# Editing a minibinder against an AAA+ ATPase domain-containing protein

The target was an AAA+ ATPase domain-containing protein.

Target sequence: MTRSIYIISGPAGVGKSTTSRKLVEHLDRSSYISGDDISHLPVNGRGKPWICQETHKLTWINILSLVKNLIEFNYDVVIDYVTFPTEANWLASELESINVRIIYVVFMVDDETIIRRDQLRDPTIQMGARSVILLNEFKEALKDERHILNTQAYSVDQIDEVIEEILNNNRFLIS

Starting binder sequence: MSKEIQYAREPISLIKEIAKNLSKKTGIPKEIIARGLFNLLYMLLDEAEKAKDEKEFDEKMEGYIKAFKDLLKAAKQ

Computed backbone of the complex, before any changes:
């Protein structure tokens, strides 16, 4: 059976974690990777992944190692992490010799919505200016809308519709 | 709306234009240039947040905005 790797990406506050957890539950034999958790394996000496190249690289190498192990043991993998096309394509190239499907989805909303959702989050996890910067970083990194799933129009009770779109729409496959 | 968000809007717009213009000059893909400039903005924001008070923070952010404006001028020549 060909296994699938789902990269659920997008700026903070767009529903990545909620959707990723539900997606894992929909899959028959599945595993979950929080990129944020992997990025915190180093404790002392850790830099921020969005500005520290060492931490960014180490995080992705660890994710790759975990993905290889999980695929070898016949699990689908859901990666919940801020992932740009560069990292998604790098992962695909490192897995080229393994027969897997790689699905890359970037959740997007508009600037006003990202700001409002961040302000409603627990203050300890609010990103402030970084939330709007990250959204615009994604807008500039994505050449077209192929991998974009606009979540602006979905309410929380429509999460199954989002999951069906991820599972069934071939446009999200990395070619 | 936080003051940091207000300060971020202009650099975001400038980065988009700088990346476009530098890509035309260098042949480097626009998204690669933009990614580097956004990484720089994160670093500058982190540095400004070390400011002792609001006045120092404002001076740093205003200086960074000016530097992005100067870079855009150079990119357009």
């Amino acid at each position: 059976m060909t296994r699938s790797i789902y990269i659920i990406s997008g700026p903070a506050g767009v529903g990545k974690s909620t959707t990723s957890r539900k997606l894992v539950e929909h899959l028959d034999r599945s595993s979950y990777i929080s990129g944020d958790d992997i990025s915190h394996l180093p404790v002392n000496g850790r830099g921020k992944p969005w500005i520290c190249q060492e931490t960014h690289k180490l995080t992705w190498i660890n994710i790759l190692s975990l993905v290889k192990n999980l695929i070898e043991f016949n699990y689908d993998v859901v990666i919940d992490y801020v992932t740009f096309p560069t990292e998604a394509n790098w992962l695909a190239s490192e897995l080229e010799s393994i027969n897997v499907r790689i699905i890359y989805v970037v959740f997007m909303v508009d600037d006003e919505t990202i700001i409002r959702r961040d302000q409603l989050r627990d203050p300890t996890i609010q990103m402030g200016a970084r939330s709007v910067i990250l959204l615009n970083e994604f807008k500039e990194a994505l050449k077209d809308e192929r991998h974009i799933l606009n979540t602006q129009a979905y309410s929380v009770d429509q999460i199954d519709e989002v999951i069906e779109e991820i599972l069934n729409n071939n446009r999200f496959l990395i070619s | 709306m936080s003051k940091e968000i207000q300060y971020a809007r202009e650099p975001i717009s400038l980065i988009k234009e700088i990346a476009k213009n530098l890509s035309k000059k260098t042949g480097i893909p626009k998204e690669i240039i933009a990614r580097g400039l956004f990484n720089l903005l994160y670093m500058l924001l982190d540095e400004a947040e070390k400011a002792k008070d609001e006045k120092e923070f404002d001076e740093k952010m205003e200086g960074y905005i000016k530097a992005f404006k100067d870079l855009l001028k150079a990119a357009k020549q």

All structures and binding changes described here were predicted by computation, and none was observed in an experiment.

Design 1. The binder edits were p.Ile12Met and p.Glu31Trp. Ile12 had packed against the target's Val132, Ile133 and Asn136, while Glu31 lay against target Ala141 and formed a salt bridge with Lys143. With these edits, the binder was predicted to hold the target much less firmly than the starting sequence did, and both were dropped. Met12 kept the same neighbours, but Trp31 touched only Ala141. The bulky indole or the more flexible methionine may have fitted poorly.

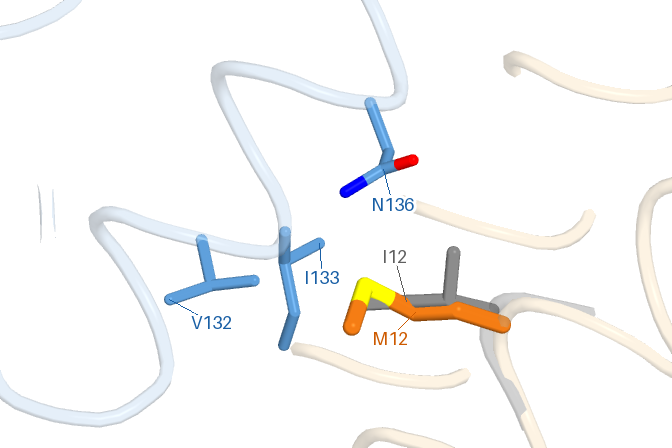
The p.Ile12Met site with target Val132, Ile133 and Asn136, showing the old side chain in gray, the new one in orange and target residues in blue. The close-ups each come from a single predicted structure, whose polar contacts are dashed; the discussion ignores those that don't recur across predictions.

Design 2. This design combined p.Glu4Met and p.Arg35Tyr. Glu4 had grazed target Ala129, and Arg35, on the binder's second helix, had packed on target Phe84 and formed salt bridges with Glu87 and Glu137. Basically, the pair pushed predicted binding sharply downward, so the parent sequence stayed. Met4 settled against Ala129, but Tyr35 only brushed Phe84 and Glu137. Removing a positive charge from between acidic target residues was the likely cost.

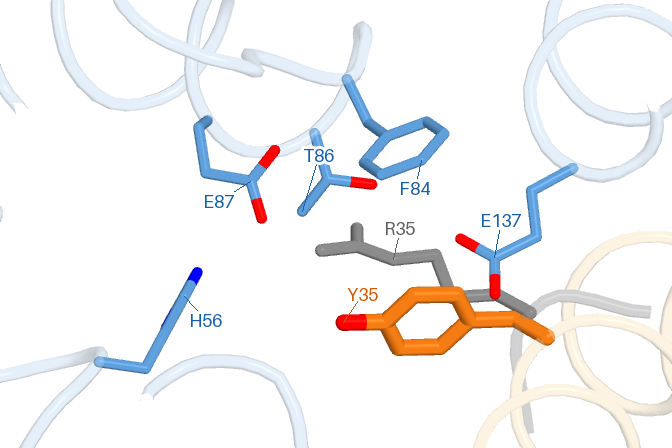
The p.Arg35Tyr site with target Phe84, Glu87 and Glu137.

Design 3. Two side chains were lengthened by p.Asn39Gln and p.Asp46Glu. Asn39 had been in marginal contact with target Trp50, Ile51 and Glu137, and Asp46 had paired with target Lys48 and Arg130. The modelled complex stayed about as stable as before, and neither edit was kept. Gln39 remained peripheral, while Glu46 held Lys48 but let go of Arg130. That link seemed dispensable, perhaps because binder Glu49 also paired with Arg130.

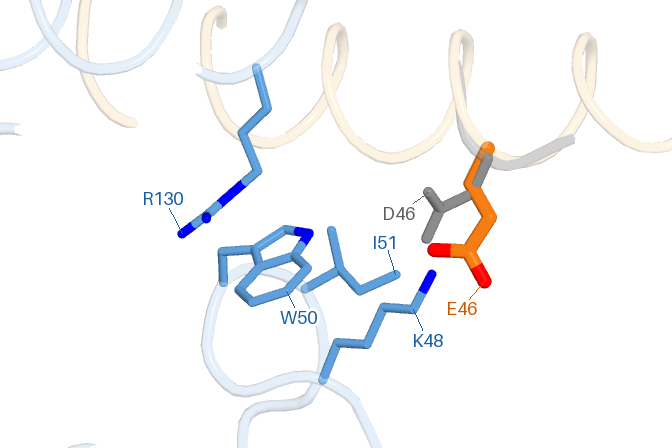
The p.Asp46Glu site with target Lys48 and Arg130.

Design 4. The single edit p.Arg35Val replaced the arginine that reached target Phe84, Glu87 and Glu137. Here the edit lowered predicted binding greatly and was discarded. Val35 made only glancing contact with Glu137. With no second edit involved, this pointed to Arg35 itself: a short, neutral side chain presumably could supply neither its reach nor its charge.

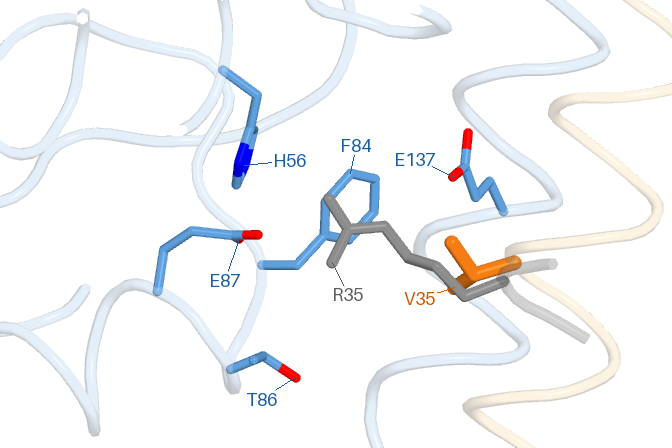
The p.Arg35Val site with target Phe84, Glu87 and Glu137.

Design 5. The edit p.Phe38Gln changed a second-helix ring that had rested on Ile133, Asn136, Glu137 and Glu140, along a target helix. What happened to predicted binding was that it went far down, and the parent sequence was retained. Gln38 only skimmed Ile133 and Glu137, and the binder's first helix rearranged its contacts, with Ile12 leaving target Val132. The broad, flat ring probably covered this surface in a way that a flexible amide could not.

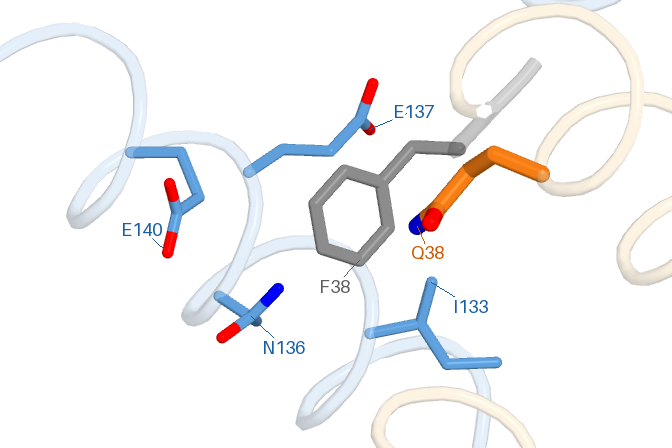
The p.Phe38Gln site with target Ile133, Asn136, Glu137 and Glu140.

Design 6. The edits p.Glu31Asp and p.Arg35His shortened the residue that met target Ala141 and Lys143 and the one that met Phe84, Glu87 and Glu137. With both, the binder was expected to hold the target less firmly, and they were set aside. Asp31 hardly reached the target, while His35 hydrogen-bonded to Glu137 without any salt bridge. Lost reach at either position could have accounted for the decline.

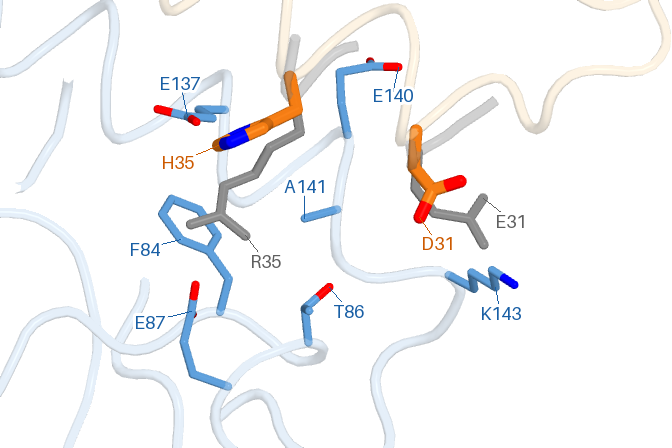
The p.Arg35His and p.Glu31Asp sites with target Phe84, Glu87, Glu137, Ala141 and Lys143.

Design 7. The edit p.Asn39Tyr placed a ring where asparagine had lightly touched target Trp50, Ile51 and Glu137. Basically, it moved predicted binding nowhere, and it was not carried forward. Tyr39 packed on the target loop at Trp50 and Ile51 and hydrogen-bonded to the Ile51 backbone. Losses elsewhere, including binder Ile5 against Ala129 and the bridge from binder Asp46 to Arg130, may have offset those gains.

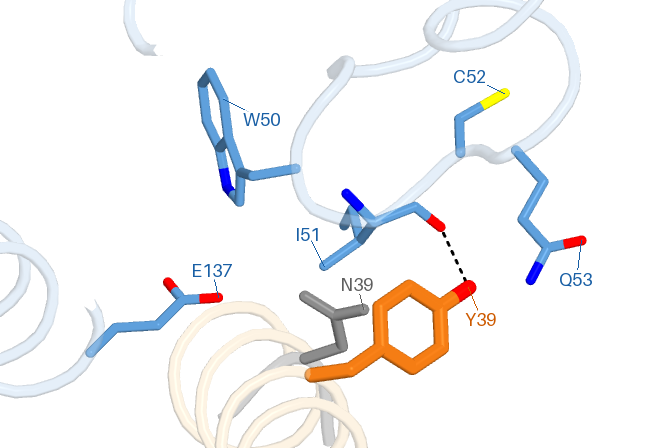
The p.Asn39Tyr site with target Trp50, Ile51 and Glu137.

Design 8. This design paired p.Phe38Leu with p.Leu45Met. Phe38 had covered target Ile133, Asn136, Glu137 and Glu140, and Leu45 had leaned on target Arg130. Owing to these edits, the modelled complex weakened greatly, leaving the parent sequence in place. Met45 spread across Ala129, Arg130 and Ile133, but Leu38 retained only Glu137. Taken with design 5, this suggested that position 38 needed the ring's size and shape, beyond simple hydrophobicity.

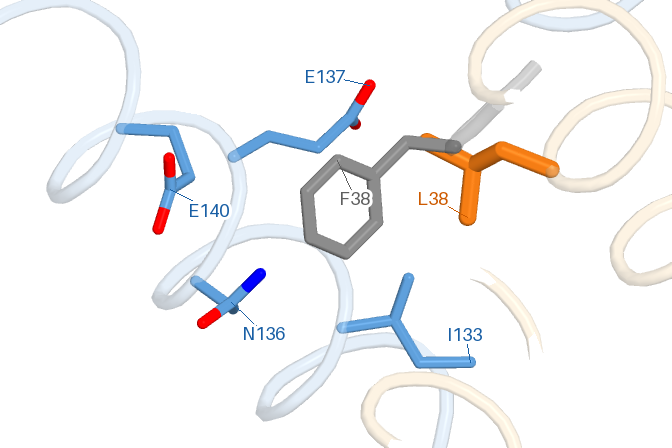
The p.Phe38Leu site with target Ile133, Asn136, Glu137 and Glu140.

Design 9. The edits were p.Leu41Ile and p.Tyr42His. Leu41 had touched target Ile133, while Tyr42 had packed on target Trp50, Arg130 and Ile133 and hydrogen-bonded to Glu137 and the Leu134 backbone. Here the pair lowered predicted binding and was not adopted. Ile41 still met Ile133. His42 kept Trp50 and hydrogen-bonded to Arg130 and Glu137, but lost Ile133 and Leu134. The smaller ring may have filled the site less well, although a beta-branched residue at 41 could also have strained the helix.

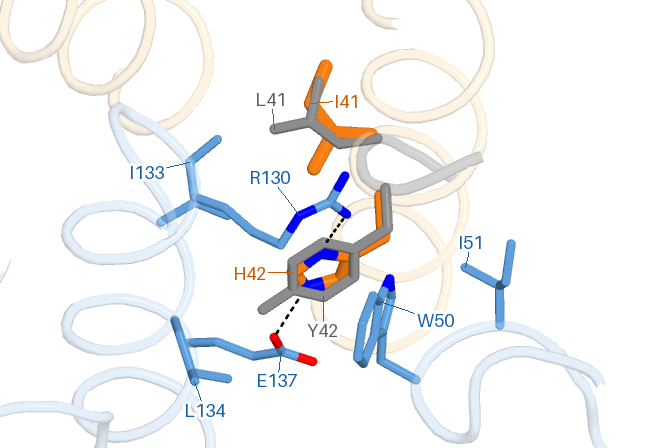
The p.Tyr42His and p.Leu41Ile sites with target Trp50, Arg130, Ile133, Leu134 and Glu137.

Design 10. The edit p.Glu49Lys reversed the charge of a residue that had formed a salt bridge with target Arg130. Predicted binding essentially stayed put, and the parent sequence was unchanged. Lys49 had no lasting contact with the target, while binder Lys30 gained a bridge to target Glu140. Either that compensated, or the original pair had contributed little, as is common for solvent-exposed charges.

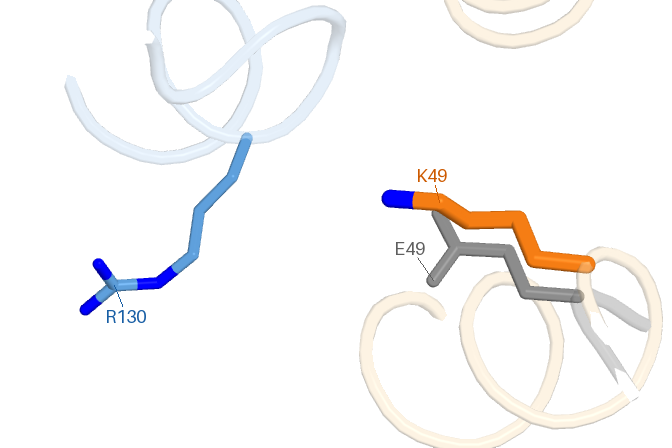
The p.Glu49Lys site with target Arg130.

Design 11. This design carried p.Phe38Arg and p.Tyr42Phe. Phe38 had lain across the target helix from Ile133 to Glu140, and Tyr42 had combined ring packing with hydrogen bonds to target Leu134 and Glu137. With these edits, the binder held the target less firmly in the prediction, and both were dropped. Arg38 paired with Glu137 and bonded to the Trp50 backbone, but left Ile133, Asn136 and Glu140. Phe42 packed as before but, lacking a hydroxyl, lost the hydrogen bonds. The new polar contacts apparently did not repay these combined losses.

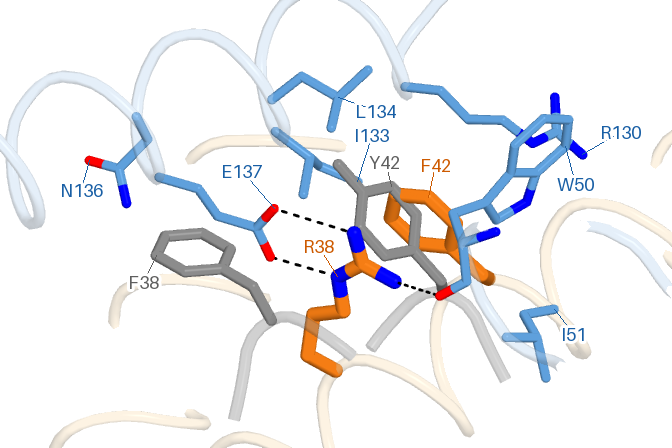
The p.Tyr42Phe and p.Phe38Arg sites with target Trp50, Ile133, Leu134, Asn136 and Glu137.

Design 12. The edits were p.Glu4Arg, at a residue just touching target Ala129, and p.Arg35Lys, at the partner of target Phe84, Glu87 and Glu137. Basically, they pushed computed binding downward and were discarded. Arg4 stayed marginal, and Lys35 kept the bridge to Glu137 but lost Phe84 and Glu87. Charge alone seemed insufficient, probably because arginine's longer, forked side chain could span the site, though the edit at 4 was not tested separately.

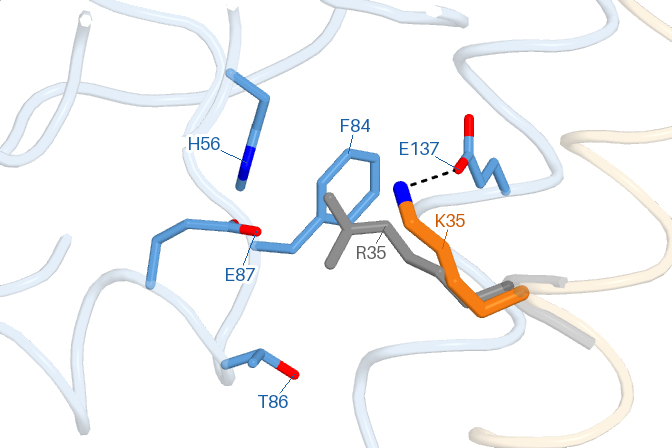
The p.Arg35Lys site with target Phe84, Glu87 and Glu137.

Design 13. The edit p.Arg9Leu changed a first-helix residue that had only brushed target Ile115. Owing to this edit, the modelled complex strengthened, and the design became the parent sequence. Leu9 lightly touched target Val132, binder Glu4 settled on Ala129, and binder Glu31 stopped packing on Lys143 while keeping its salt bridge. These small shifts did not clearly explain the gain, though leucine may have suited the nonpolar surroundings better than a charge.

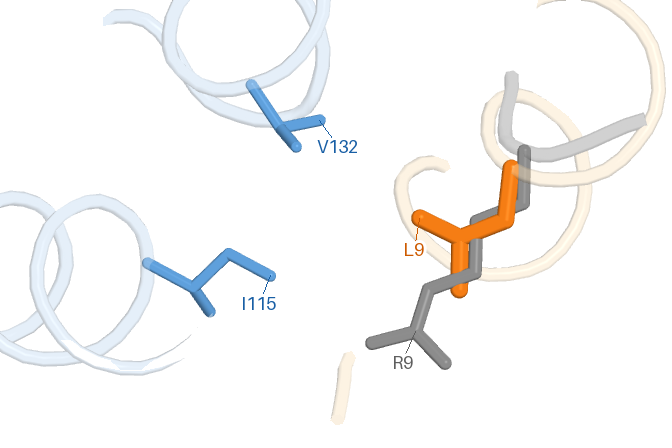
The p.Arg9Leu site with target Ile115 and Val132.

Design 14. The edits p.Pro11Ile and p.Glu31Gln were added to the Leu9 parent sequence. Pro11 had no stable target contact, and Glu31 had paired with target Lys143. Here the edits raised predicted binding, and both were carried forward. Ile11 also stayed clear of the target, while Gln31 traded the salt bridge for packing on Ala141 and Lys143. Removing proline may have steadied the first helix, and a neutral amide may have sat more easily near target Glu140, but neither edit was isolated.

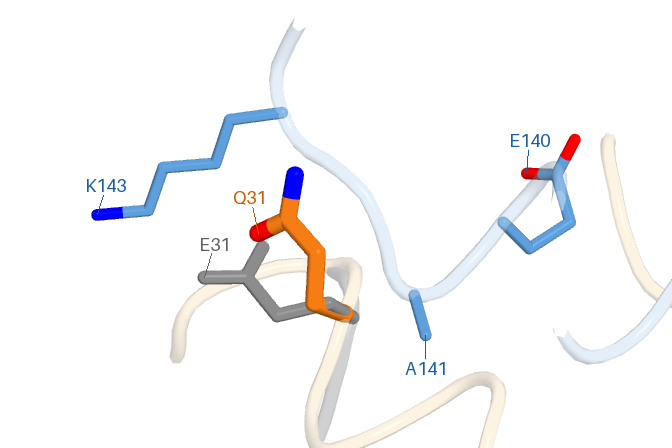
The p.Glu31Gln site with target Glu140, Ala141 and Lys143.

Design 15. The edits were p.Gln31Met and p.Leu45Lys. Gln31 had rested on target Ala141 and Lys143, and Leu45 on target Arg130. What happened to predicted binding was that it went down, so the parent sequence stood. Met31 kept the same partners, but Lys45 shifted to Ile133, and binder Asp46 and Glu49 both lost their bridges to Arg130. A positive charge beside that arginine was the more plausible cause.

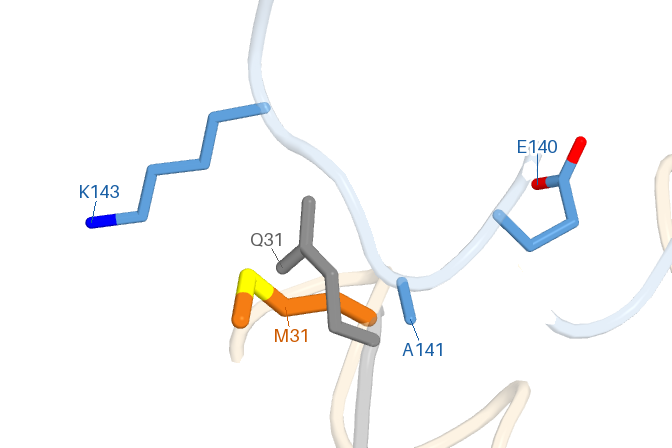
The p.Gln31Met site with target Glu140, Ala141 and Lys143.

The best overall was design 14, carrying p.Arg9Leu, p.Pro11Ile and p.Glu31Gln. It was predicted to bind far better than the starting sequence, with a confidently modelled interface in which Leu9 packed on target Val132.

Final binder sequence: MSKEIQYALEIISLIKEIAKNLSKKTGIPKQIIARGLFNLLYMLLDEAEKAKDEKEFDEKMEGYIKAFKDLLKAAKQ

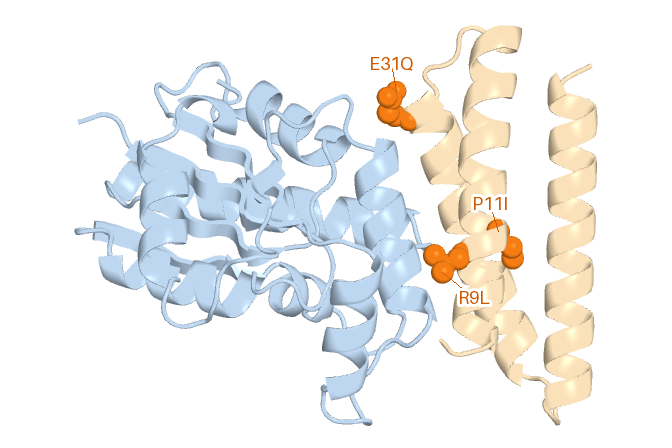
The final complex, with the target in pale blue, the binder in pale orange and the side chains that differ from the start as orange spheres.

For this target, the predictions favored keeping the core of the binder's second helix. The clearest preferences were arginine at 35, reaching target Phe84 and Glu87, and phenylalanine at 38, covering the target helix from Ile133 to Glu140. Evidence from paired edits also supported tyrosine at 42, packing on target Trp50 and bonding to Leu134 and Glu137. On the first helix, the best model placed nonpolar residues at 5, 8, 9 and 12 against the target surface formed by Ile115, Ala129, Val132 and Ile133. Leucine was favored over arginine at 9, and isoleucine at 11 was favored together with glutamine at 31.

Added bulk at 39 brought no predicted benefit, and either salt bridge from 46 or 49 to target Arg130 could be given up alone. The predictions argued against shorter or neutral residues at 35, against losing the ring at 38 and, more tentatively, against a positive charge at 45.